# A minibinder at the surface of an ADP-ribose pyrophosphatase

A proline, the second of an adjacent pair, presents its rigid, nonpolar ring from a surface loop of the target, an ADP-ribose pyrophosphatase from Bacteroidota. Nearby loops and a helix complete the site, which faces a helical minibinder of 93 residues. Nothing here is measured: all structures and effects on binding are a model's predictions.

Target sequence: MSYTYKYPRPAVTADMIVLADKSEPKILLIQRRDEPFKGCWAFPGGFMDMDETTEQCAIRELKEETGLEVGEVKQVGAYSSVDRDPRGRTITVAYVAHIPQALPVMGLDDAAEAKWWPIDALPPLAFDHAQILQDALKG

Starting binder sequence: GIEEALKLLEELIELAKERKPSETARAKNALYDLLKSDKELRKKMAKLFKERSDAAAEAFERYGFGLGFNIFLEELSKGKFSSASEAFEAAAQ

The two are predicted to dock like this:
């Protein structure tokens, strides 16, 4: 179904930060296979569907992209810098979940690679995900 | 070495002005590859980054090189510095 709007509006995405193992914290990231930011790593996430909340979107995208399911999540914040997403005008709402240990994951969507990374040894991150992660770690 | 790292940082500043996300991602990955196997270069780059960004300095201190590195490069990509001399003048000494 296509939509036509009288006024321009941004797309909304949601991102899911999963942190495991309090003693040696690790974060779940997926490697981007396509532009923009091909080869950089990003939180699991994607565009919100018209019939879900951003929280539901974050949880759904996590499961779709990695197979991992989480229960309770906490909102980190909304990020709306004008140029944050070169695909178009987007606002993302980021969520964080803490789990006891890094569970096995597999990239399930279109050849996306999923991997746990130590917080102190991160790969290059896509978009504004470094700032979002720093905010999540402070909170 | 340091010369290659500074060249990549200059490229990132120019790419931010041109808004080229593919080339930005390539340069970030190239710089990451250069730094991941060179502990002394990482120390020099960390010092450079900490001196020029409070956010990166906090990330380096609390969360390590990876987040500090990413915070600084993200700020470059957003146009924090308008030229390499503004960003890295002290590093030439």
């Amino acid at each position: 179904m296509s939509y036509t709007y009288k006024y321009p509006r941004p797309a909304v995405t949601a991102d899911m930060i999963v942190l495991a193992d309090k003693s040696e914290p690790k974060i779940l990231l997926i490697q981007r296979r396509d532009e923009p930011f091909k080869g950089c790593w990003a939180f699991p996430g994607g565009f919100m569907d018209m019939d879900e909340t951003t929280e539901q979107c974050a949880i759904r995208e996590l499961k779709e992209e990695t197979g991992l399911e989480v229960g309770e999540v906490k909102q980190v914040g909304a990020y709306s810098s004008v140029d944050r997403d070169p695909r178009g005008r987007t606002i993302t709402v980021a969520y964080v979940a803490h789990i006891p240990q890094a569970l096995p994951v597999m990239g399930l969507d279109d050849a996306a690679e999923a991997k746990w990374w130590p917080i102190d040894a991160l790969p290059p991150l896509a978009f504004d995900h470094a700032q979002i992660l720093q905010d999540a770690l402070k909170g | 070495g340091i010369e290659e790292a500074l060249k990549l940082l200059e490229e990132l500043i120019e790419l931010a002005k041109e808004r080229k996300p593919s080339e930005t991602a390539r340069a970030k990955n190239a710089l990451y590859d250069l730094l991941k196997s060179d502990k002394e270069l990482r120390k020099k780059m960390a010092k450079l980054f900490k001196e020029r960004s409070d956010a990166a300095a906090e990330a380096f201190e609390r969360y390590g090189f990876g987040l500090g590195f990413n915070i600084f490069l993200e700020e470059l990509s957003k146009g924090k510095f308008s030229s390499a001399s503004e960003a890295f003048e002290a590093a030439a000494q």

The binder's helix 2 runs from target Pro86, Glu35 and Phe37 to the proline pair, Pro123 and Pro124. Its helix 5 lies across the target from Leu122 to Gln134, while helix 4 meets target Gln134, Leu137 and Lys138. Each design is made from, and compared with, the parent sequence, meaning the best binder so far.

## Helix 3, away from the contact surface

The predicted consequence of p.Glu51Leu is essentially preserved binding. Neither glutamate nor leucine makes lasting contact with the target from this helix 3 position, which probably explains why removing the charge matters so little. The parent sequence stays as it is.

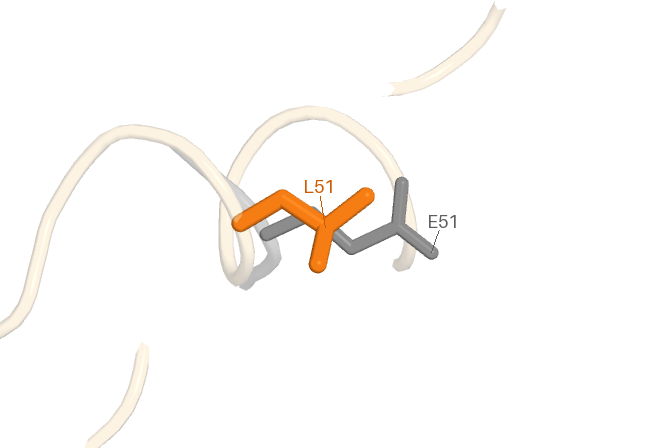
The p.Glu51Leu site, with the old side chain gray and the new one orange; target residues, blue in close-ups, are too distant to appear here. In every panel, a dashed line is a polar contact in that particular model; the discussion ignores those that don't recur across predictions.

## Helix 5 and its neighbours

The binder is altered by p.Ala55Phe/p.Ile71Thr/p.Glu74Asp, and its modelled grip is greatly loosened. In the parent sequence, the backbone of Ala55 hydrogen-bonds to target Gln134, and Ile71 rests against target Ala130 and Gln134. Binder Glu74 lies against target Asp128 and Ala130 and hydrogen-bonds to the backbone of His129, Ala130 and Gln131. The variant cannot be placed reliably on the target, and none of its mutations can be blamed individually.

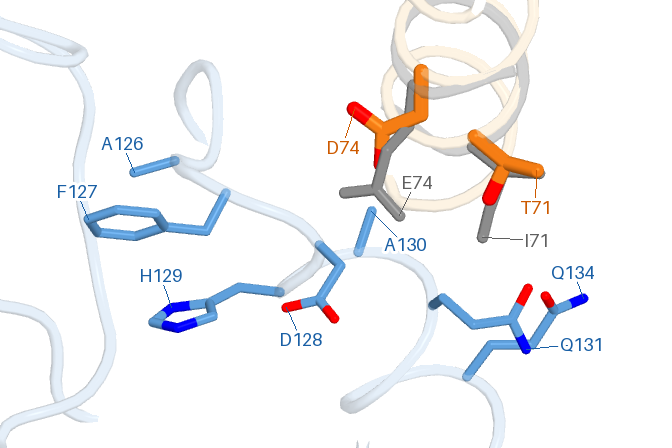
The p.Ile71Thr/p.Glu74Asp mutations beside target Ala126 through Gln131 and Gln134.

The p.Glu74Gln variant's predicted affinity is lower than that of the parent sequence. Glutamine is about the size of glutamate but neutral, and its hydrogen bonds reach only target Gln131, at both backbone and side chain. Binder Lys28 also loses its bond to the backbone of target Leu125. A carboxylate suits the exposed backbone NH groups at the start of a helix, and an amide may be a poorer partner for them.

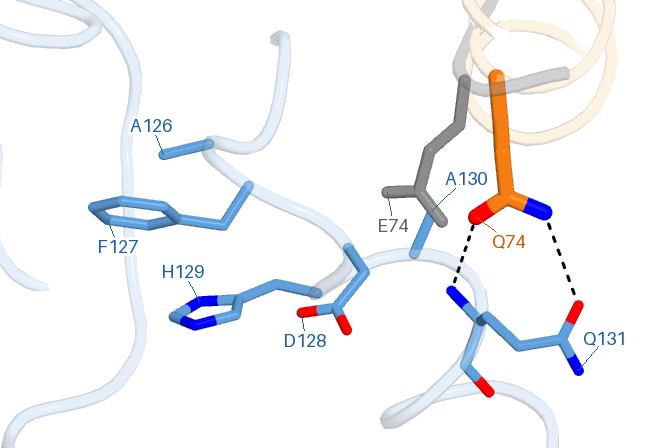
The p.Glu74Gln mutation with target residues including His129, Ala130 and Gln131.

The binder with p.Tyr63Ser/p.Gly66Met/p.Asn70Ile is computed to be a far weaker hit than the parent sequence. Binder Tyr63 originally leans on target Leu137 and bonds to its backbone, Gly66 grazes target Asp120 and Leu122, and Asn70 hydrogen-bonds to the backbone of target Pro123 and Leu125. Serine lacks tyrosine's reach, methionine needs room, and isoleucine's side chain cannot form hydrogen bonds. Any of these could matter, but there is no dependable bound structure to inspect.

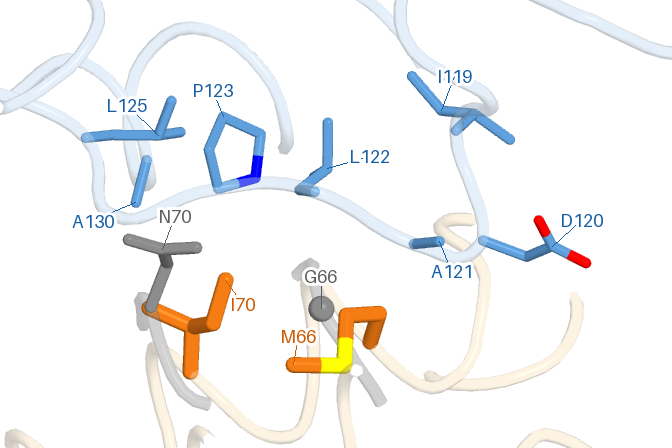
The p.Gly66Met/p.Asn70Ile mutations near target Asp120, Leu122, Pro123 and Leu125.

The expected consequence of p.Asn29Asp/p.Glu74Asp is much weaker binding. Binder Asn29, on helix 2, only brushes target Lys38, Gly39, Cys40 and Pro124, and aspartate brings a charge there. At binder position 74, aspartate keeps the charge but is a carbon shorter, so it may fall short of the backbone that glutamate reaches. Both ideas are tentative, because the variant's placement is uncertain.

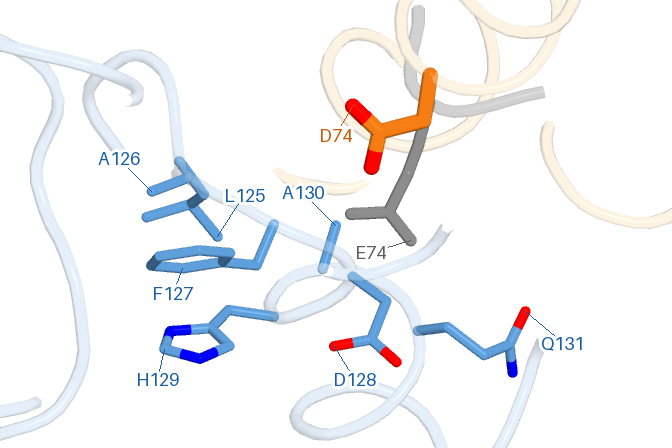
The p.Glu74Asp mutation alongside target Leu125 through Gln131.

Altering the binder by p.Glu74Leu tightens its predicted grip. Leucine gives up glutamate's hydrogen bonds and instead settles against target Asp128 and Gln131. Polar groups must shed water to enter an interface, and glutamate also brings its charge close to target Asp128. Plausibly its hydrogen bonds repay these costs only partly, glutamine's bonds are a still poorer bargain, and leucine gains contact without the expense. Leu74 joins the parent sequence.

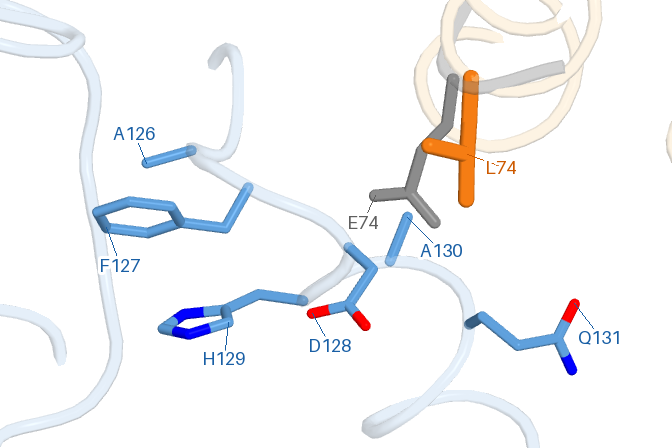
The p.Glu74Leu mutation with target Asp128, Gln131 and their neighbours.

## Around the proline pair and its flanks

The p.Lys28Glu/p.Glu58Asp/p.Gly66Ile variant's computed affinity is far below that of the parent sequence. These mutations reverse the charge of the lysine that bonds to target Leu125, shorten the acid that pairs with target Lys138, and put a branched side chain close to target Leu122. No trustworthy arrangement of the complex emerges, and their effects cannot be separated.

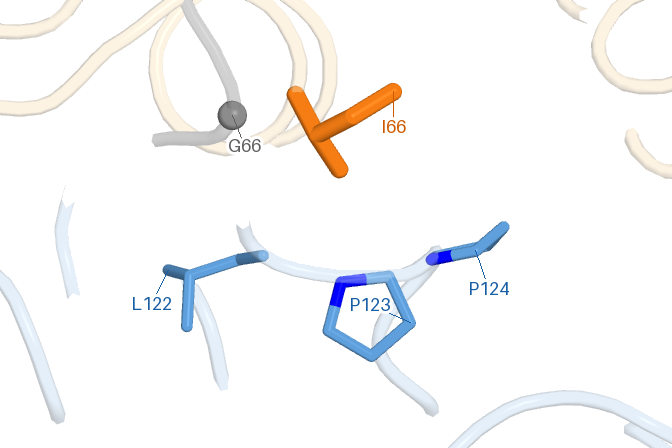
The p.Gly66Ile mutation beside target Leu122, Pro123 and Pro124.

With p.Tyr32Lys/p.Glu58Asp, the binder is predicted to be a weaker hit than the parent sequence. Binder Lys32 still lies on the target's proline pair, while Asp58 keeps the salt bridge to target Lys138 and adds a hydrogen bond to Gln134. Other contacts appear, although binder Asn70 no longer rests on target Pro124. The contacts do not clearly explain the decline; perhaps a flat ring covers prolines better than a flexible, charged chain.

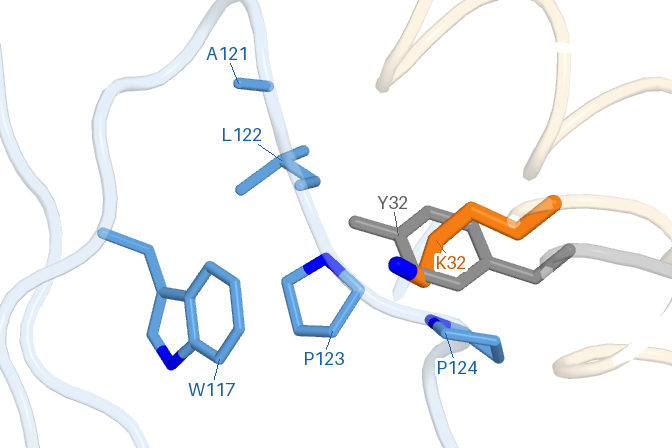
The p.Tyr32Lys mutation with target Trp117 and Ala121 through Pro124.

The modelled consequence of p.Pro21Ile/p.Asn29Met is roughly unchanged binding. On helix 2, binder position 21 trades contact with target Pro86 for Phe37, and Met29 sits against target Gly39 and Pro124, which asparagine only skims. Binder Tyr63 regains its intermittent hydrogen bond to target Leu137. The added contacts bring no clear benefit, and neither mutation is kept.

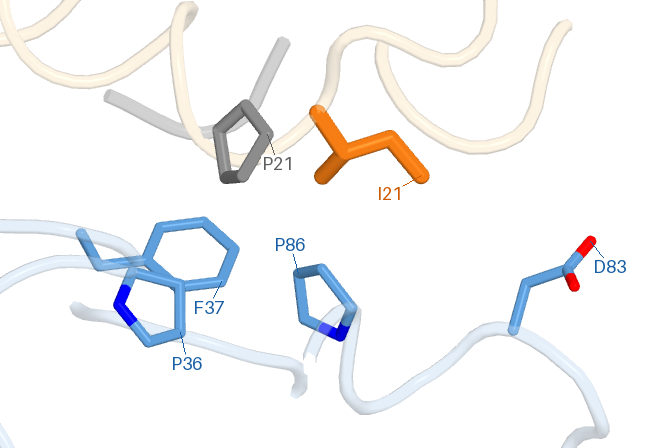
The p.Pro21Ile mutation among target Pro36, Phe37, Asp83 and Pro86.

The binder is altered by p.Tyr32Phe/p.Gly64Lys, and its expected grip is much looser. Phe32 covers the target's proline pair as tyrosine does, and Lys64, like glycine, scarcely reaches target Asp120. The differences lie elsewhere: binder Leu67 gains contact with target Leu133, but Glu58 loses its salt bridge to target Lys138, and Tyr63 and Asn70 lose their packing against target Leu137 and Pro124, respectively. Glycine allows unusual backbone angles, so replacing it in the loop between helices 4 and 5 may shift both, though the change at position 32 could contribute.

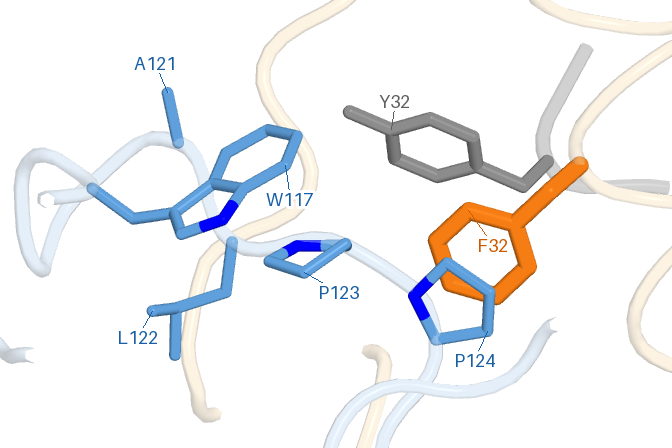
The p.Tyr32Phe mutation near target Trp117, Pro123 and Pro124.

The p.Tyr63Arg/p.Gly64Val/p.Ile71Val variant's affinity is predicted to be far lower than that of the parent sequence. Binder Arg63 and Val64 make no persistent target contact, and the smaller Val71 keeps target Ala130 but loses Gln134. Again the salt bridge to target Lys138 and the packing of binder Asn70 on target Pro124 disappear, consistent with a disturbed binder loop. Gains such as a backbone hydrogen bond between binder Phe65 and target Leu122 do not compensate.

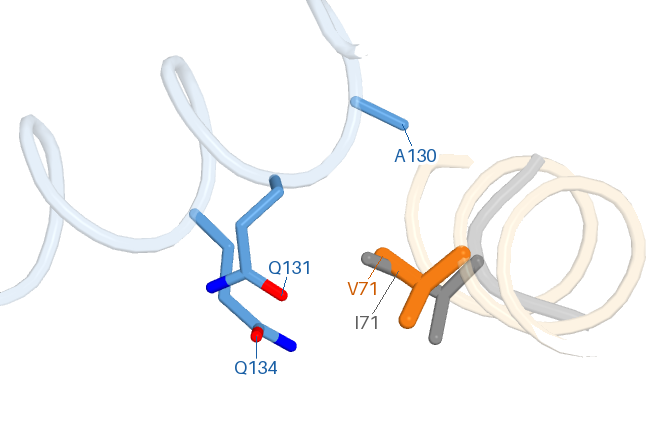
The p.Ile71Val mutation facing target Ala130, Gln131 and Gln134.

## The target's Phe37 loop and Gln134 helix

The binder with p.Ser22Asp/p.Ala55Gln is modelled as a stronger hit than the parent sequence. On helix 2, Asp22 keeps serine's contact with target Glu35 and adds a hydrogen bond to the backbone of target Phe37, although it brings like charges together. On helix 4, Gln55 hydrogen-bonds to target Gln131 and Gln134, where alanine offers only a glancing touch. Amides both donate and accept hydrogen bonds, which may make these glutamines good partners. Either mutation could supply the gain, and both enter the parent sequence.

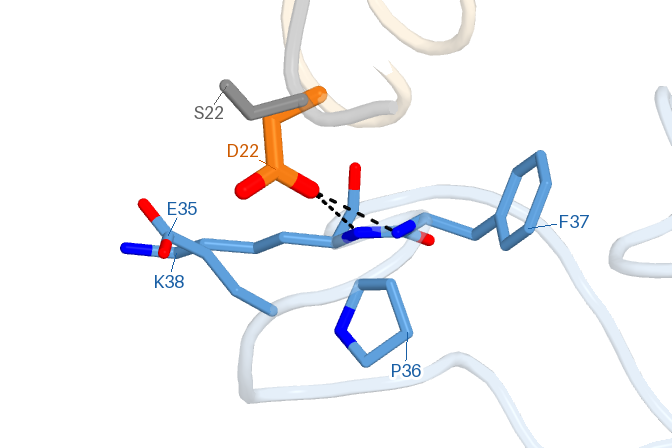
The p.Ser22Asp mutation beside target Glu35, Pro36, Phe37 and Lys38.

The computed consequence of p.Lys28Leu/p.Gly66Met/p.Ile71Val is greatly weakened binding. Binder Leu28 cannot make lysine's bond to target Leu125, and Val71 again misses target Gln134. Met66 does reach target Ala121 and Leu122, but binder Asp22, Asn29 and Leu67 lose interactions with target Phe37, Pro124 and Ala130, respectively. One reading is that bulk at position 66 props the binder away from the surface.

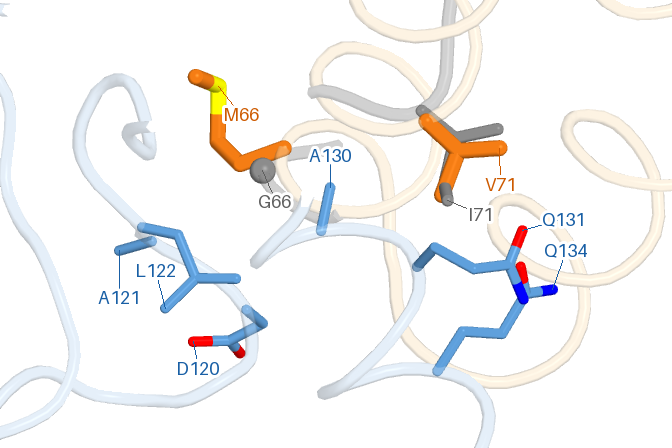
The p.Gly66Met/p.Ile71Val mutations with target Ala121, Leu122, Ala130 and Gln134.

Altering the binder by p.Pro21Glu/p.Gly64Ile/p.Leu67Met sharply loosens its predicted grip. In the parent sequence, Pro21 nestles against target Pro36, Phe37 and Pro86, and Leu67 against target Leu122, Ala130 and Gln134, while Gly64 has no stable partner. The variant's position on the target is unresolved. A charge among nonpolar rings, a stiffer loop and a more flexible side chain on helix 5 are all possible causes.

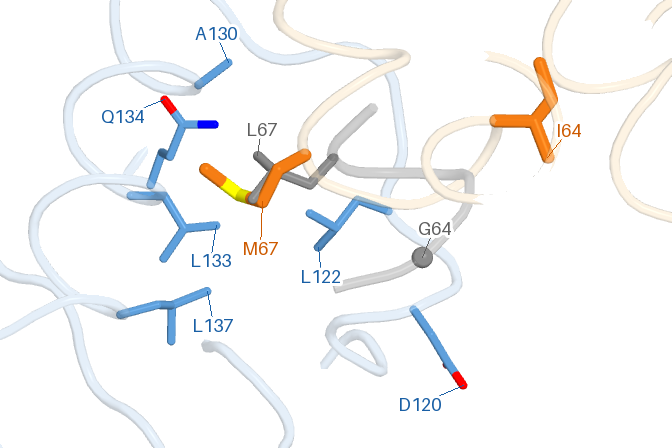
The p.Gly64Ile/p.Leu67Met mutations near target Asp120, Leu122, Ala130, Leu133 and Gln134.

## Along helix 2

The p.Lys28Met/p.Asn29Leu/p.Tyr32His variant's expected affinity is higher than that of the parent sequence. Binder Leu29 extends asparagine's contact with target Pro124 to Gly39 and Cys40, and His32 keeps a ring on the proline pair. Met28 touches the target only lightly and gives up the bond to Leu125, so that bond appears dispensable. Binder Arg26 gains a salt bridge to target Glu35, while Asp22 loses its bond to target Phe37. Better nonpolar coverage around target Pro124 is a reasonable explanation, but no mutation is isolated. All three are carried forward.

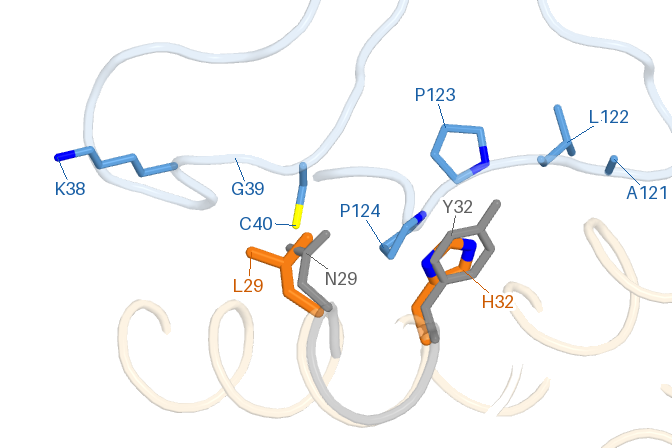
The p.Asn29Leu/p.Tyr32His mutations with target Gly39, Cys40, Pro123 and Pro124.

The binder with p.Pro21Val is predicted to be a hit comparable to the parent sequence. Valine keeps proline's contact with target Pro86 and adds Phe37. Together with the earlier isoleucine, this suggests that several modest nonpolar side chains fit here. The parent sequence retains Pro21.

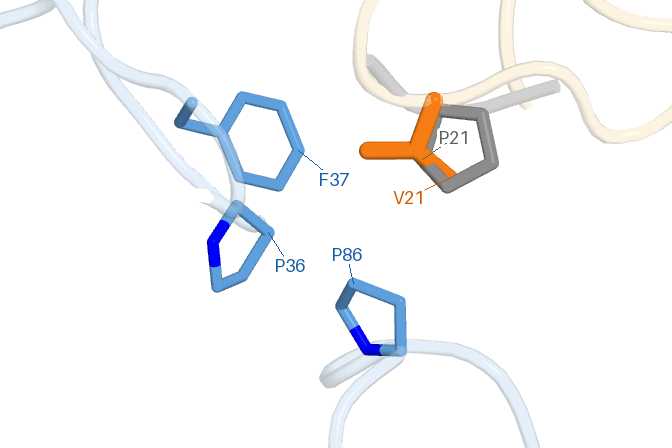
The p.Pro21Val mutation beside target Pro36, Phe37 and Pro86.

## Helix 6, away from the contact surface

The predicted consequence of p.Ser85Ala is weakened binding. Neither serine nor alanine at this helix 6 position maintains contact with the target, so the interface offers no explanation. Binder Ser85 stays.

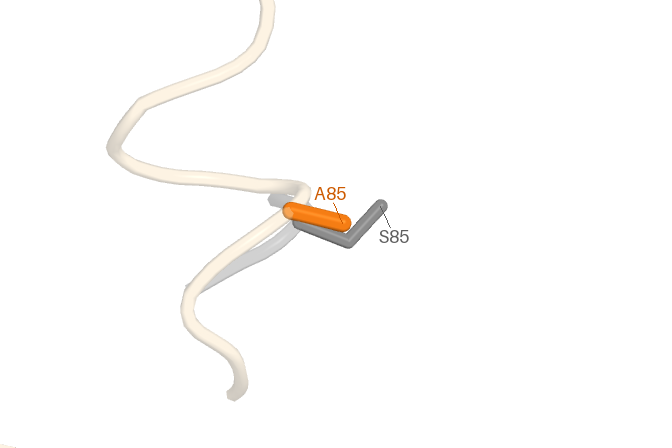
The p.Ser85Ala site, with no target residue near enough to be drawn.

## The whole interface

The best design carries p.Ser22Asp/p.Lys28Met/p.Asn29Leu/p.Tyr32His/p.Ala55Gln/p.Glu74Leu. It is predicted to bind far better than the starting binder, and its interface is modelled with confidence.

Final binder sequence: GIEEALKLLEELIELAKERKPDETARAMLALHDLLKSDKELRKKMAKLFKERSDQAAEAFERYGFGLGFNIFLLELSKGKFSSASEAFEAAAQ

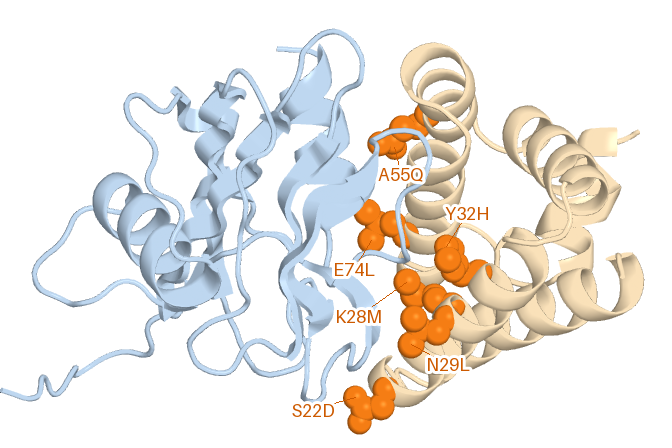
The final complex, with the target pale blue, the binder pale orange and the side chains that differ from the start as orange spheres.

The predictions favor a largely nonpolar face on binder helix 5, with Leu67 and Ile71 against target Ala130 and Gln134, and Asn70 bonding to the backbone beside target Pro124. At binder position 74 they prefer leucine to glutamate, and glutamate to glutamine, an order established by single mutations. On helix 2 they favor a modest nonpolar residue at 21, and Met28 and Leu29 together with a ring at 32 over the proline pair. Polar residues line the edges: binder Arg19 and Arg26 pair with target Asp83 and Glu35, and Asp22 sits beside that glutamate. On helix 4, Gln55 meets the target's glutamines, Glu58 pairs with target Lys138, and Tyr63 covers target Leu137.

The predictions argue against replacing binder Gly64 or Gly66, shrinking Ile71, removing Tyr63 or Asn70, or placing aspartate at 74. Every design with such a change fares far worse, although each also carries other mutations, so these warnings are provisional. They also favor serine over alanine at binder position 85, a reminder that a residue can matter without touching the target.